Heavy and Light Chains on SdhE: A Worked Design Series

The target is the FAD assembly factor SdhE from Betaproteobacteria, and the binder is an antibody Fv with one heavy and one light variable domain. The structures and the rankings below are all computed predictions; none of them is a laboratory measurement.

Target sequence: MTELNRLRWRARRGMLELDILLLDFLEQQYPVLPSSQQIAFGALLELGDSELWDMIQTGQSAAQPEQAKIIEWLRTGKQKNESTD

Starting design, heavy then light: VH: EVQLVESGGALVQPGRSLRLSCAASGFTFSNYDMHWVRQAPGKGLEWVSGISDDGRDTGYADSVKGRFTISRDNAKNSLYLQVNSLRAEDTALYYCVKEEYDDEYGSYFYFYFDYWGQGTLVTVSS VL: DIVMTQFPLSLPVTPGEPASISCRSSQSFGLRLLNFYLDWYLQKPGQSPQLLIYLDDKRFSGVPDRFSGSGSGTDFTLKISRVEAEDVGVYYCMQDLTLPTFGQGTRLEIK

The two are predicted to dock like this:
Amino acid sequence: MTELNRLRWRARRGMLELDILLLDFLEQQYPVLPSSQQIAFGALLELGDSELWDMIQTGQSAAQPEQAKIIEWLRTGKQKNESTD
Amino acid sequence: EVQLVESGGALVQPGRSLRLSCAASGFTFSNYDMHWVRQAPGKGLEWVSGISDDGRDTGYADSVKGRFTISRDNAKNSLYLQVNSLRAEDTALYYCVKEEYDDEYGSYFYFYFDYWGQGTLVTVSS
Amino acid sequence: DIVMTQFPLSLPVTPGEPASISCRSSQSFGLRLLNFYLDWYLQKPGQSPQLLIYLDDKRFSGVPDRFSGSGSGTDFTLKISRVEAEDVGVYYCMQDLTLPTFGQGTRLEIK
Repeated sequence: MTELNRLRWRARRGMLELDILLLDFLEQQYPVLPSSQQIAFGALLELGDSELWDMIQTGQSAAQPEQAKIIEWLRTGKQKNESTD
Repeated sequence: EVQLVESGGALVQPGRSLRLSCAASGFTFSNYDMHWVRQAPGKGLEWVSGISDDGRDTGYADSVKGRFTISRDNAKNSLYLQVNSLRAEDTALYYCVKEEYDDEYGSYFYFYFDYWGQGTLVTVSS
Repeated sequence: DIVMTQFPLSLPVTPGEPASISCRSSQSFGLRLLNFYLDWYLQKPGQSPQLLIYLDDKRFSGVPDRFSGSGSGTDFTLKISRVEAEDVGVYYCMQDLTLPTFGQGTRLEIK
């Protein structure tokens, strides 16, 4: 509740392309993640815009495994797997 | 009854500072994100700044970033806007605005501005 | 920033007739659910803005059912089925998908 509100604020960083990507993830994916990945997403939002955007665009992800999973989703979109029966 | 009462607006010279205040009542102030929206005379609405319910997170429009600082005191049910380095283009009526969120979709992600104060006028003139 | 563009800017209406106000967003890439971030506000003469419609098509408490919102993609519409004298004022759309931005306003007047 308070954590989701905090993340909503921190995802709105002023870089339009990044903001849309983060907010879409927060709306569509975050609520159904294991808590370890929810924590990892929160930690990624502590990075600066340029650093986070570079990680997403290049695939040079964080060393932490759970953060790397989040970066992968942001890059490729797990959306391809959302509609399986 | 929700009430938002702004104060602190004045006629000032460019480069000066003001502290705008908003006294809130009729709801649990500490549960809600709050915002400032301004309206230049005869013009439309412009979002200025927002602050999370616990005060830890803030946002600013590019036009005021670095010059304005939003804050709140939840013990006093009060919202503040420190407006520094004022310019002529900052002349406006400044509204205190309450956020509400829609929980019908099981999310606190969607919000809207349900209550607005009457505004406090800042005039920046030589 | 997402720019919201309203049409028309001035709308004279005869009482009892319908009115329609359009709002278009500048962003269409990646924004498949802008409806959840689109609100309408009314500012009556001499008053503060008041919420009219939220989440594209939901009427706020106390708003008459002659007001309705709709839209999809980047194009949104506020409709008033039968305009009354009390509906005079300036109508603003707003998006809050990103940092909030308002349309420039539509002034509804009785002619």

Numbering runs sequentially along each chain. Binder residues are always introduced as heavy or light, and residues named without a chain belong to the target.

How does the starting design sit? It is modelled mainly against helical residues of the target. Heavy D33 hydrogen-bonds to N5 and W9 and forms a salt bridge with R8, which heavy E99 also pairs with. Heavy D57 pairs with R10, while heavy H35 and S52 pack against W9. Heavy F109 covers R8, L23, L26 and E27. On the light side, Y37 hydrogen-bonds to E27, and the backbones of D96 and L97 hydrogen-bond to R12.

1. Q: Heavy D57 in CDR-H2 packs against W9 and R10 and holds a salt bridge with R10. What does D57L do?
A: It ranks lower, and the working design stays as it is. The model cannot place L57 with confidence. Leucine has no charge to offer R10, so the loss of that salt bridge probably accounts for the drop.

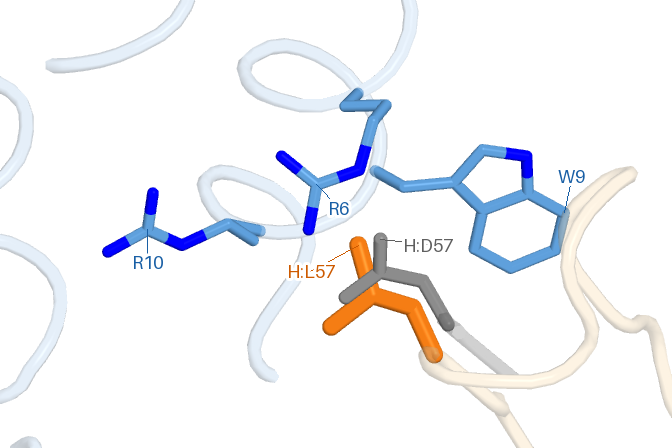
Heavy D57L in close-up, old side chain gray and new one orange, with target residues R6, W9 and R10 in blue. Dashes in these pictures mark polar contacts in a single prediction; the description keeps to bonds found in a majority of the models.

2. Q: Heavy D33 in CDR-H1 bonds to N5, W9 and R8, and heavy Y108 in CDR-H3 packs on M1. What happens with D33I/Y108F?
A: The pair is predicted to be damaging, so neither mutation is kept. Neither new side chain is placed confidently. Isoleucine cannot replace an acid's salt bridge, which may matter here, but this design alone cannot divide the blame between the two mutations.

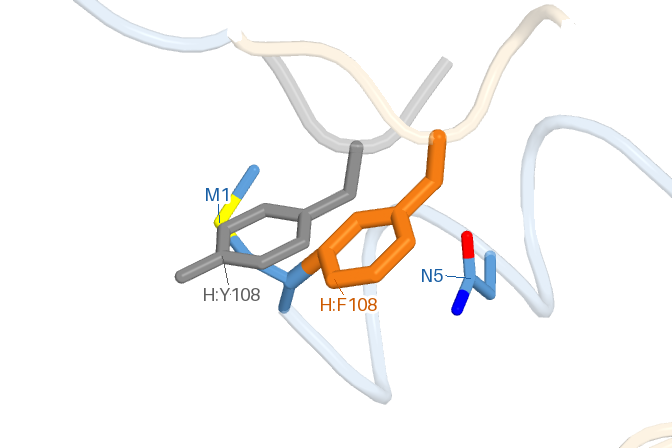
Heavy Y108F, one of the two mutations in this design, shown with target residues M1 and N5.

3. Q: Light R32 in CDR-L1 makes only slight contact with Q28. What if its charge is reversed, as R32E?
A: The mutation is predicted to be tolerated, scoring about level with the working design, which is left unchanged. E32 has no steady contact with the target, and heavy Y108 moves from M1 to P31. The arginine does little in this model, which probably explains why replacing it costs so little.

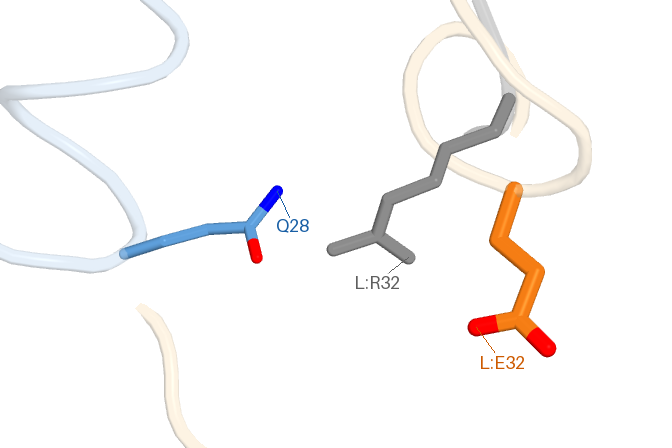
Light R32E beside target residue Q28.

4. Q: Light L97 in CDR-L3 hydrogen-bonds to R12 through its backbone. Does trimming the side chain, as L97V, matter?
A: Hardly: the design ranks about the same, and L97 stays. V97 keeps the backbone hydrogen bond to R12, and heavy Y108 gains packing on L4. Since both side chains are nonpolar and the bond comes from the backbone, a small effect is reasonable.

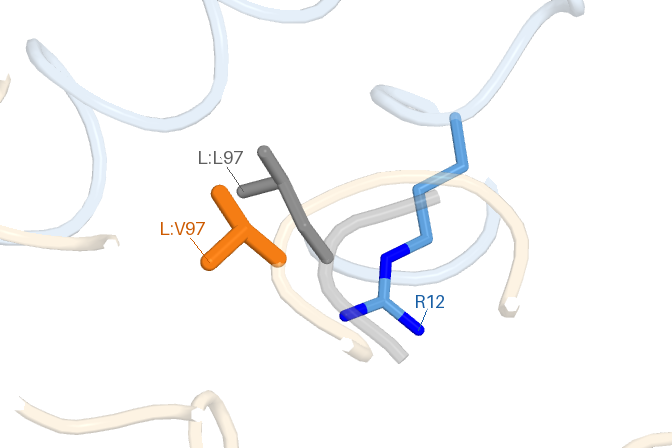
Light L97V beside target residue R12.

5. Q: Its neighbor, light D96, also reaches R12 through a backbone hydrogen bond. What follows from D96N?
A: This one ranks higher and becomes the working design, so N96 is carried forward. The asparagine side chain now hydrogen-bonds to R12. Heavy Y108 shifts from M1 to E27 and light L97 packs on L23, while heavy F109 loses R8 and L26. An amide can bond to arginine without carrying charge, but the contacts do not show why giving up a negative charge beside R12 should help.

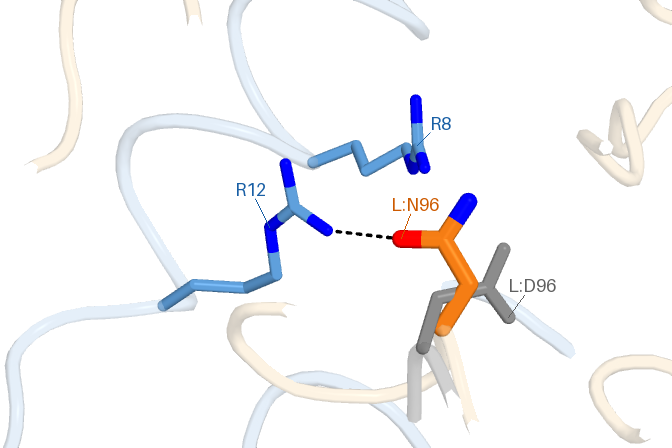
Light D96N with target residues R8 and R12.

6. Q: Heavy G59 in CDR-H2 lies close to W9 with almost no contact. Could a large aromatic ring use that space, as G59Y?
A: It scores far below the working design and is dropped. The model finds no confident position for Y59. The likeliest reason is size, since glycine has no side chain and tyrosine has a bulky one.

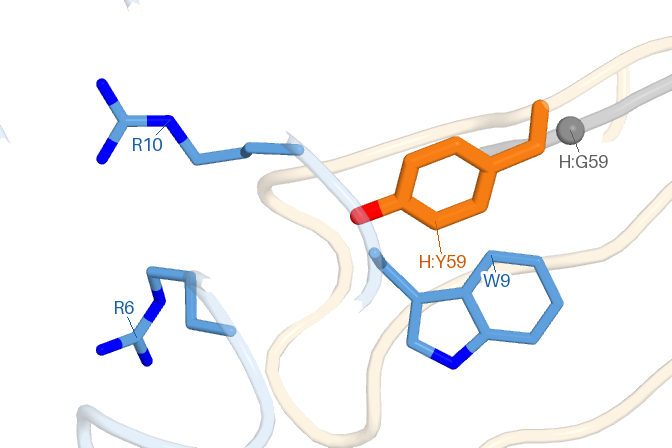
Heavy G59Y with target residues R6, W9 and R10.

7. Q: Light T98 in CDR-L3 lightly touches R12, L16 and L23. What does T98V change?
A: Very little: it is predicted to be tolerated, and T98 remains in the working design. V98 packs on L16. Heavy F109 regains R8 and L26, while heavy Y108 gives up E27 for M1 and light L97 loses L23. Valine is close to threonine in size and suits a leucine neighbor, which fits the even result.

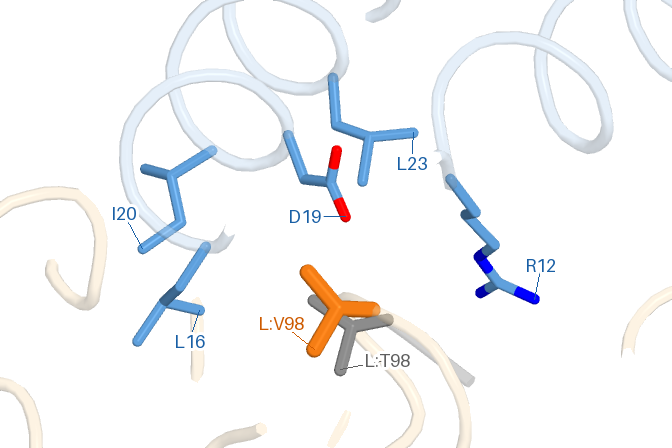
Light T98V with target residues R12, L16, D19, I20 and L23.

8. Q: Light L97 now packs on L23. What if it becomes polar, as L97N?
A: The mutation is computed to be unfavorable, and L97 is kept. N97 hardly meets L23, and the whole pose shifts: heavy D57 loses its salt bridge with R10 and light Q27 loses L16. A polar amide is a poor partner for leucine, which may be part of the cause.

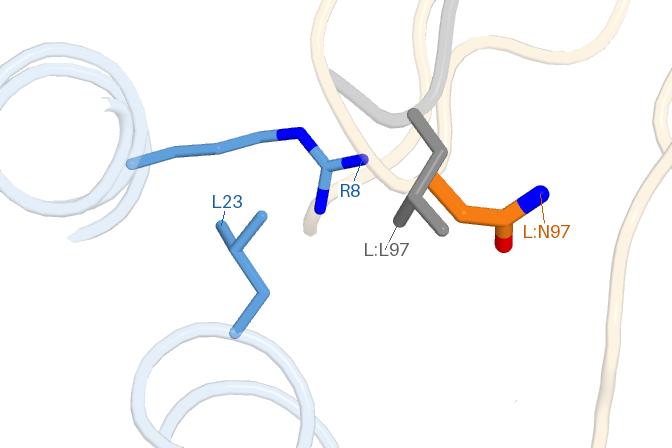
Light L97N with target residues R8 and L23.

9. Q: Back at light T98, what does removing one methyl group do, as T98S?
A: It ranks lower, so threonine stays. That is surprising on contacts alone, because S98 gains a backbone hydrogen bond to R12 and a side-chain one to D19. Light L99 does lose its packing on R12, and heavy Y108 leaves E27 for M1, but these changes do not clearly explain the result.

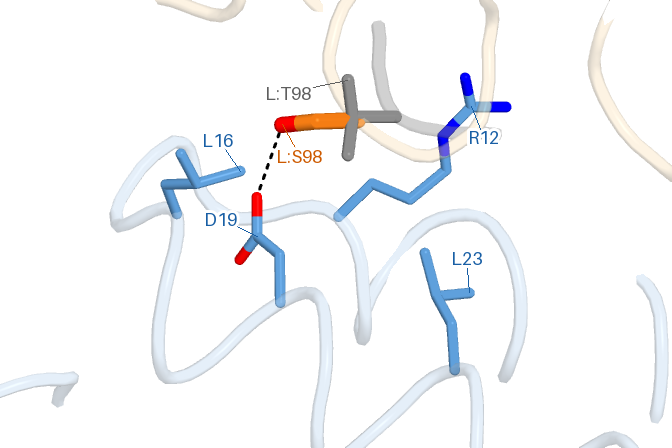
Light T98S with target residues R12, L16, D19 and L23.

10. Q: Heavy D33I appeared earlier with a partner. What does it do alone?
A: Alone it still scores below the working design, and D33 is retained. I33 packs on W9 but loses the hydrogen bonds to N5 and W9 and the salt bridge with R8. The pose shifts, and heavy E99 loses R8 too, although heavy D53 gains a salt bridge with R6. An uncharged side chain cannot pair with R8, which is the simplest explanation.

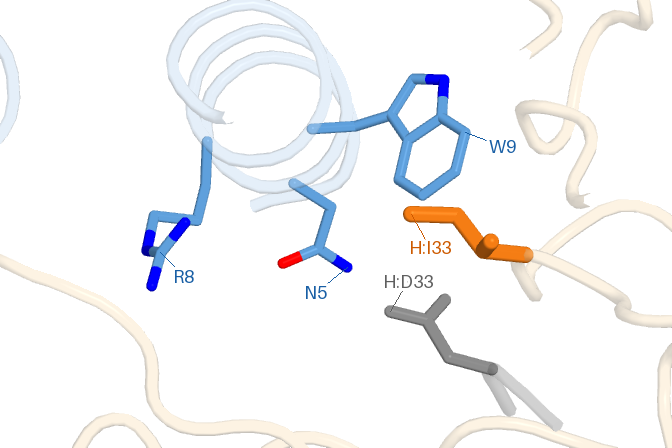
Heavy D33I with target residues N5, R8 and W9.

11. Q: Light L31 in CDR-L1 has no steady target contact, and light L99 in CDR-L3 packs on R12. What does L31K/L99F do?
A: The pair is predicted to be advantageous, and both mutations enter the working design. F99 packs on W9 as well as R12, whereas K31 still lacks a steady contact. An aromatic ring suits a tryptophan surface, so F99 is a plausible contributor, but the two mutations were never separated.

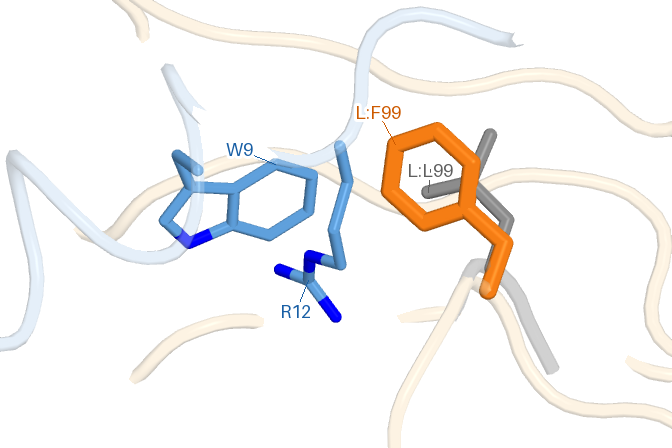
Light L99F, one of the two mutations in this design, shown with target residues W9 and R12.

12. Q: Heavy S52 packs on W9, and heavy F109 packs on R8, L26 and E27. What comes of S52K/F109G?
A: Together they rank lower, and neither is kept. K52 packs on R6 and W9, while G109 has no steady contact left. Glycine lacks a side chain to cover this surface, and lysine brings positive charge near R6; either could hurt, and the design does not say which does.

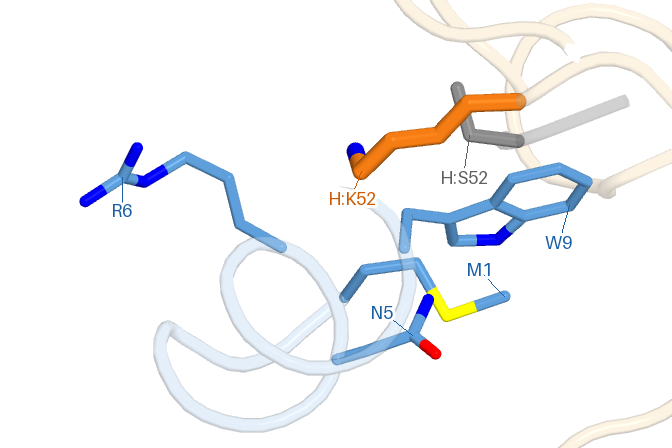
Heavy S52K, one of the two mutations in this design, shown with target residues M1, N5, R6 and W9.

13. Q: Light T98 still makes only light contacts, mostly around R12, L16 and L23. What if it becomes long and charged, as T98K?
A: It scores far below the working design, and T98 stays. K98 does find partners, with a side-chain hydrogen bond to the backbone of G14 and packing on G14 and L16. Light N96 also regains hydrogen bonds to R12. Positive charge near R12 may be unwelcome, though the contacts do not account for so large a drop.

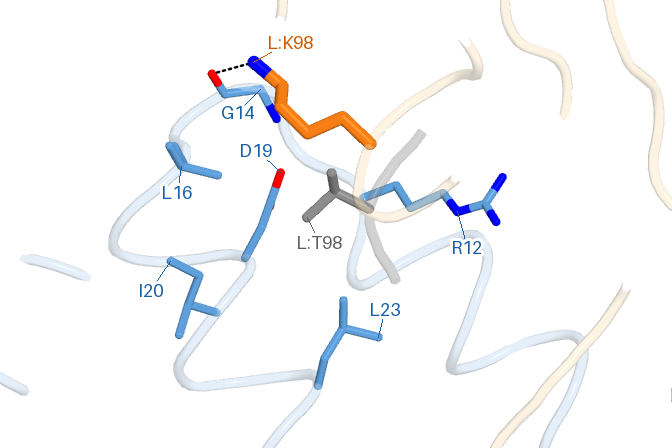
Light T98K with target residues R12, G14, L16, D19, I20 and L23.

14. Q: Light N96 now only brushes R8. What happens if the original acid returns, as N96D?
A: The reversal is predicted to be damaging, so N96 is kept. D96 and light L97 both regain backbone hydrogen bonds to R12, yet the design still falls, and the loss of light R32's packing on W73 is a thin explanation. The result does agree with the earlier gain from D96N.

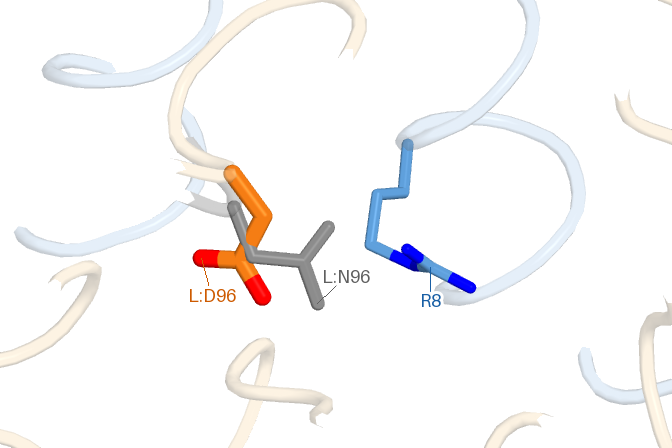
Light N96D beside target residue R8.

15. Q: What about a ring at the same position, as N96H?
A: It ranks far lower, and N96 remains. H96 makes the same backbone hydrogen bond to R12 that D96 did, and light L97 makes one as well. Light R32 loses Q28 and W73, and light Y37 loses its packing on E27. Histidine's larger ring may disturb its neighbors, but that is only a guess.

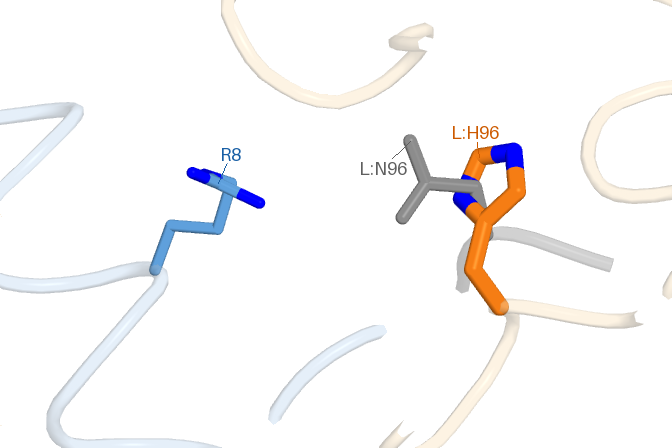
Light N96H beside target residue R8.

16. Q: Heavy F109 packs on R8, L26 and E27. What does the smaller, nonaromatic F109I do?
A: It is computed to be favorable and becomes the working design. I109 itself has no steady target contact. Instead heavy Y108 packs on L26 and E27, and heavy S107 on P31, while light R32 loses Q28 and W73 and light L33 loses E27. The smaller side chain may leave Y108 room to take over part of this surface.

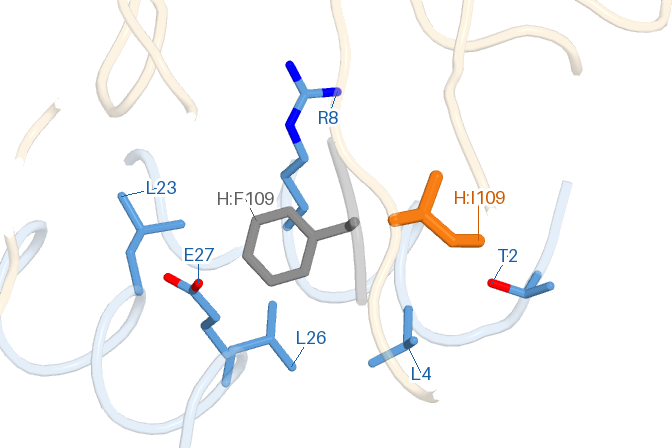
Heavy F109I with target residues T2, L4, R8, L23, L26 and E27.

That last design is the best of the series, predicted to rank far above the start. It carries light D96N, L31K and L99F and heavy F109I. In its model, light K31 hydrogen-bonds to the backbone of G77, and light R32 forms salt bridges with D24 and E27.

Final design, heavy then light: VH: EVQLVESGGALVQPGRSLRLSCAASGFTFSNYDMHWVRQAPGKGLEWVSGISDDGRDTGYADSVKGRFTISRDNAKNSLYLQVNSLRAEDTALYYCVKEEYDDEYGSYIYFYFDYWGQGTLVTVSS VL: DIVMTQFPLSLPVTPGEPASISCRSSQSFGKRLLNFYLDWYLQKPGQSPQLLIYLDDKRFSGVPDRFSGSGSGTDFTLKISRVEAEDVGVYYCMQNLTFPTFGQGTRLEIK

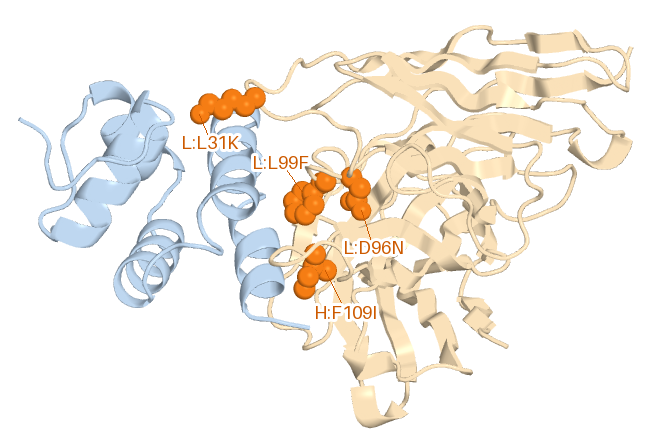
The whole final complex, target pale blue and binder pale orange, with the side chains that differ from the start as orange spheres.

What does this target want from a binder? The predictions favor acids facing its arginines: heavy D33 toward R8 and heavy D57 toward R10, since a nonpolar replacement at either ranks lower. Heavy E99 also pairs with R8 but was never varied. Near W9, heavy G59 should stay small, and an aromatic at light 99 looks promising, though F99 was tested only together with K31. At light 96, asparagine outranks both aspartate and histidine. Light 97 favors a nonpolar side chain: valine is tolerated, asparagine is not. Light 98 favors threonine or valine over serine, and lysine is the one to avoid. At heavy 109, isoleucine outranks phenylalanine, while glycine remains unclear because it came with S52K. Around E27, the final model relies on heavy Y108 and Y110 and light R32 and Y37. Light R32E was tolerated only in the starting design, where R32 did little, so that result may no longer hold.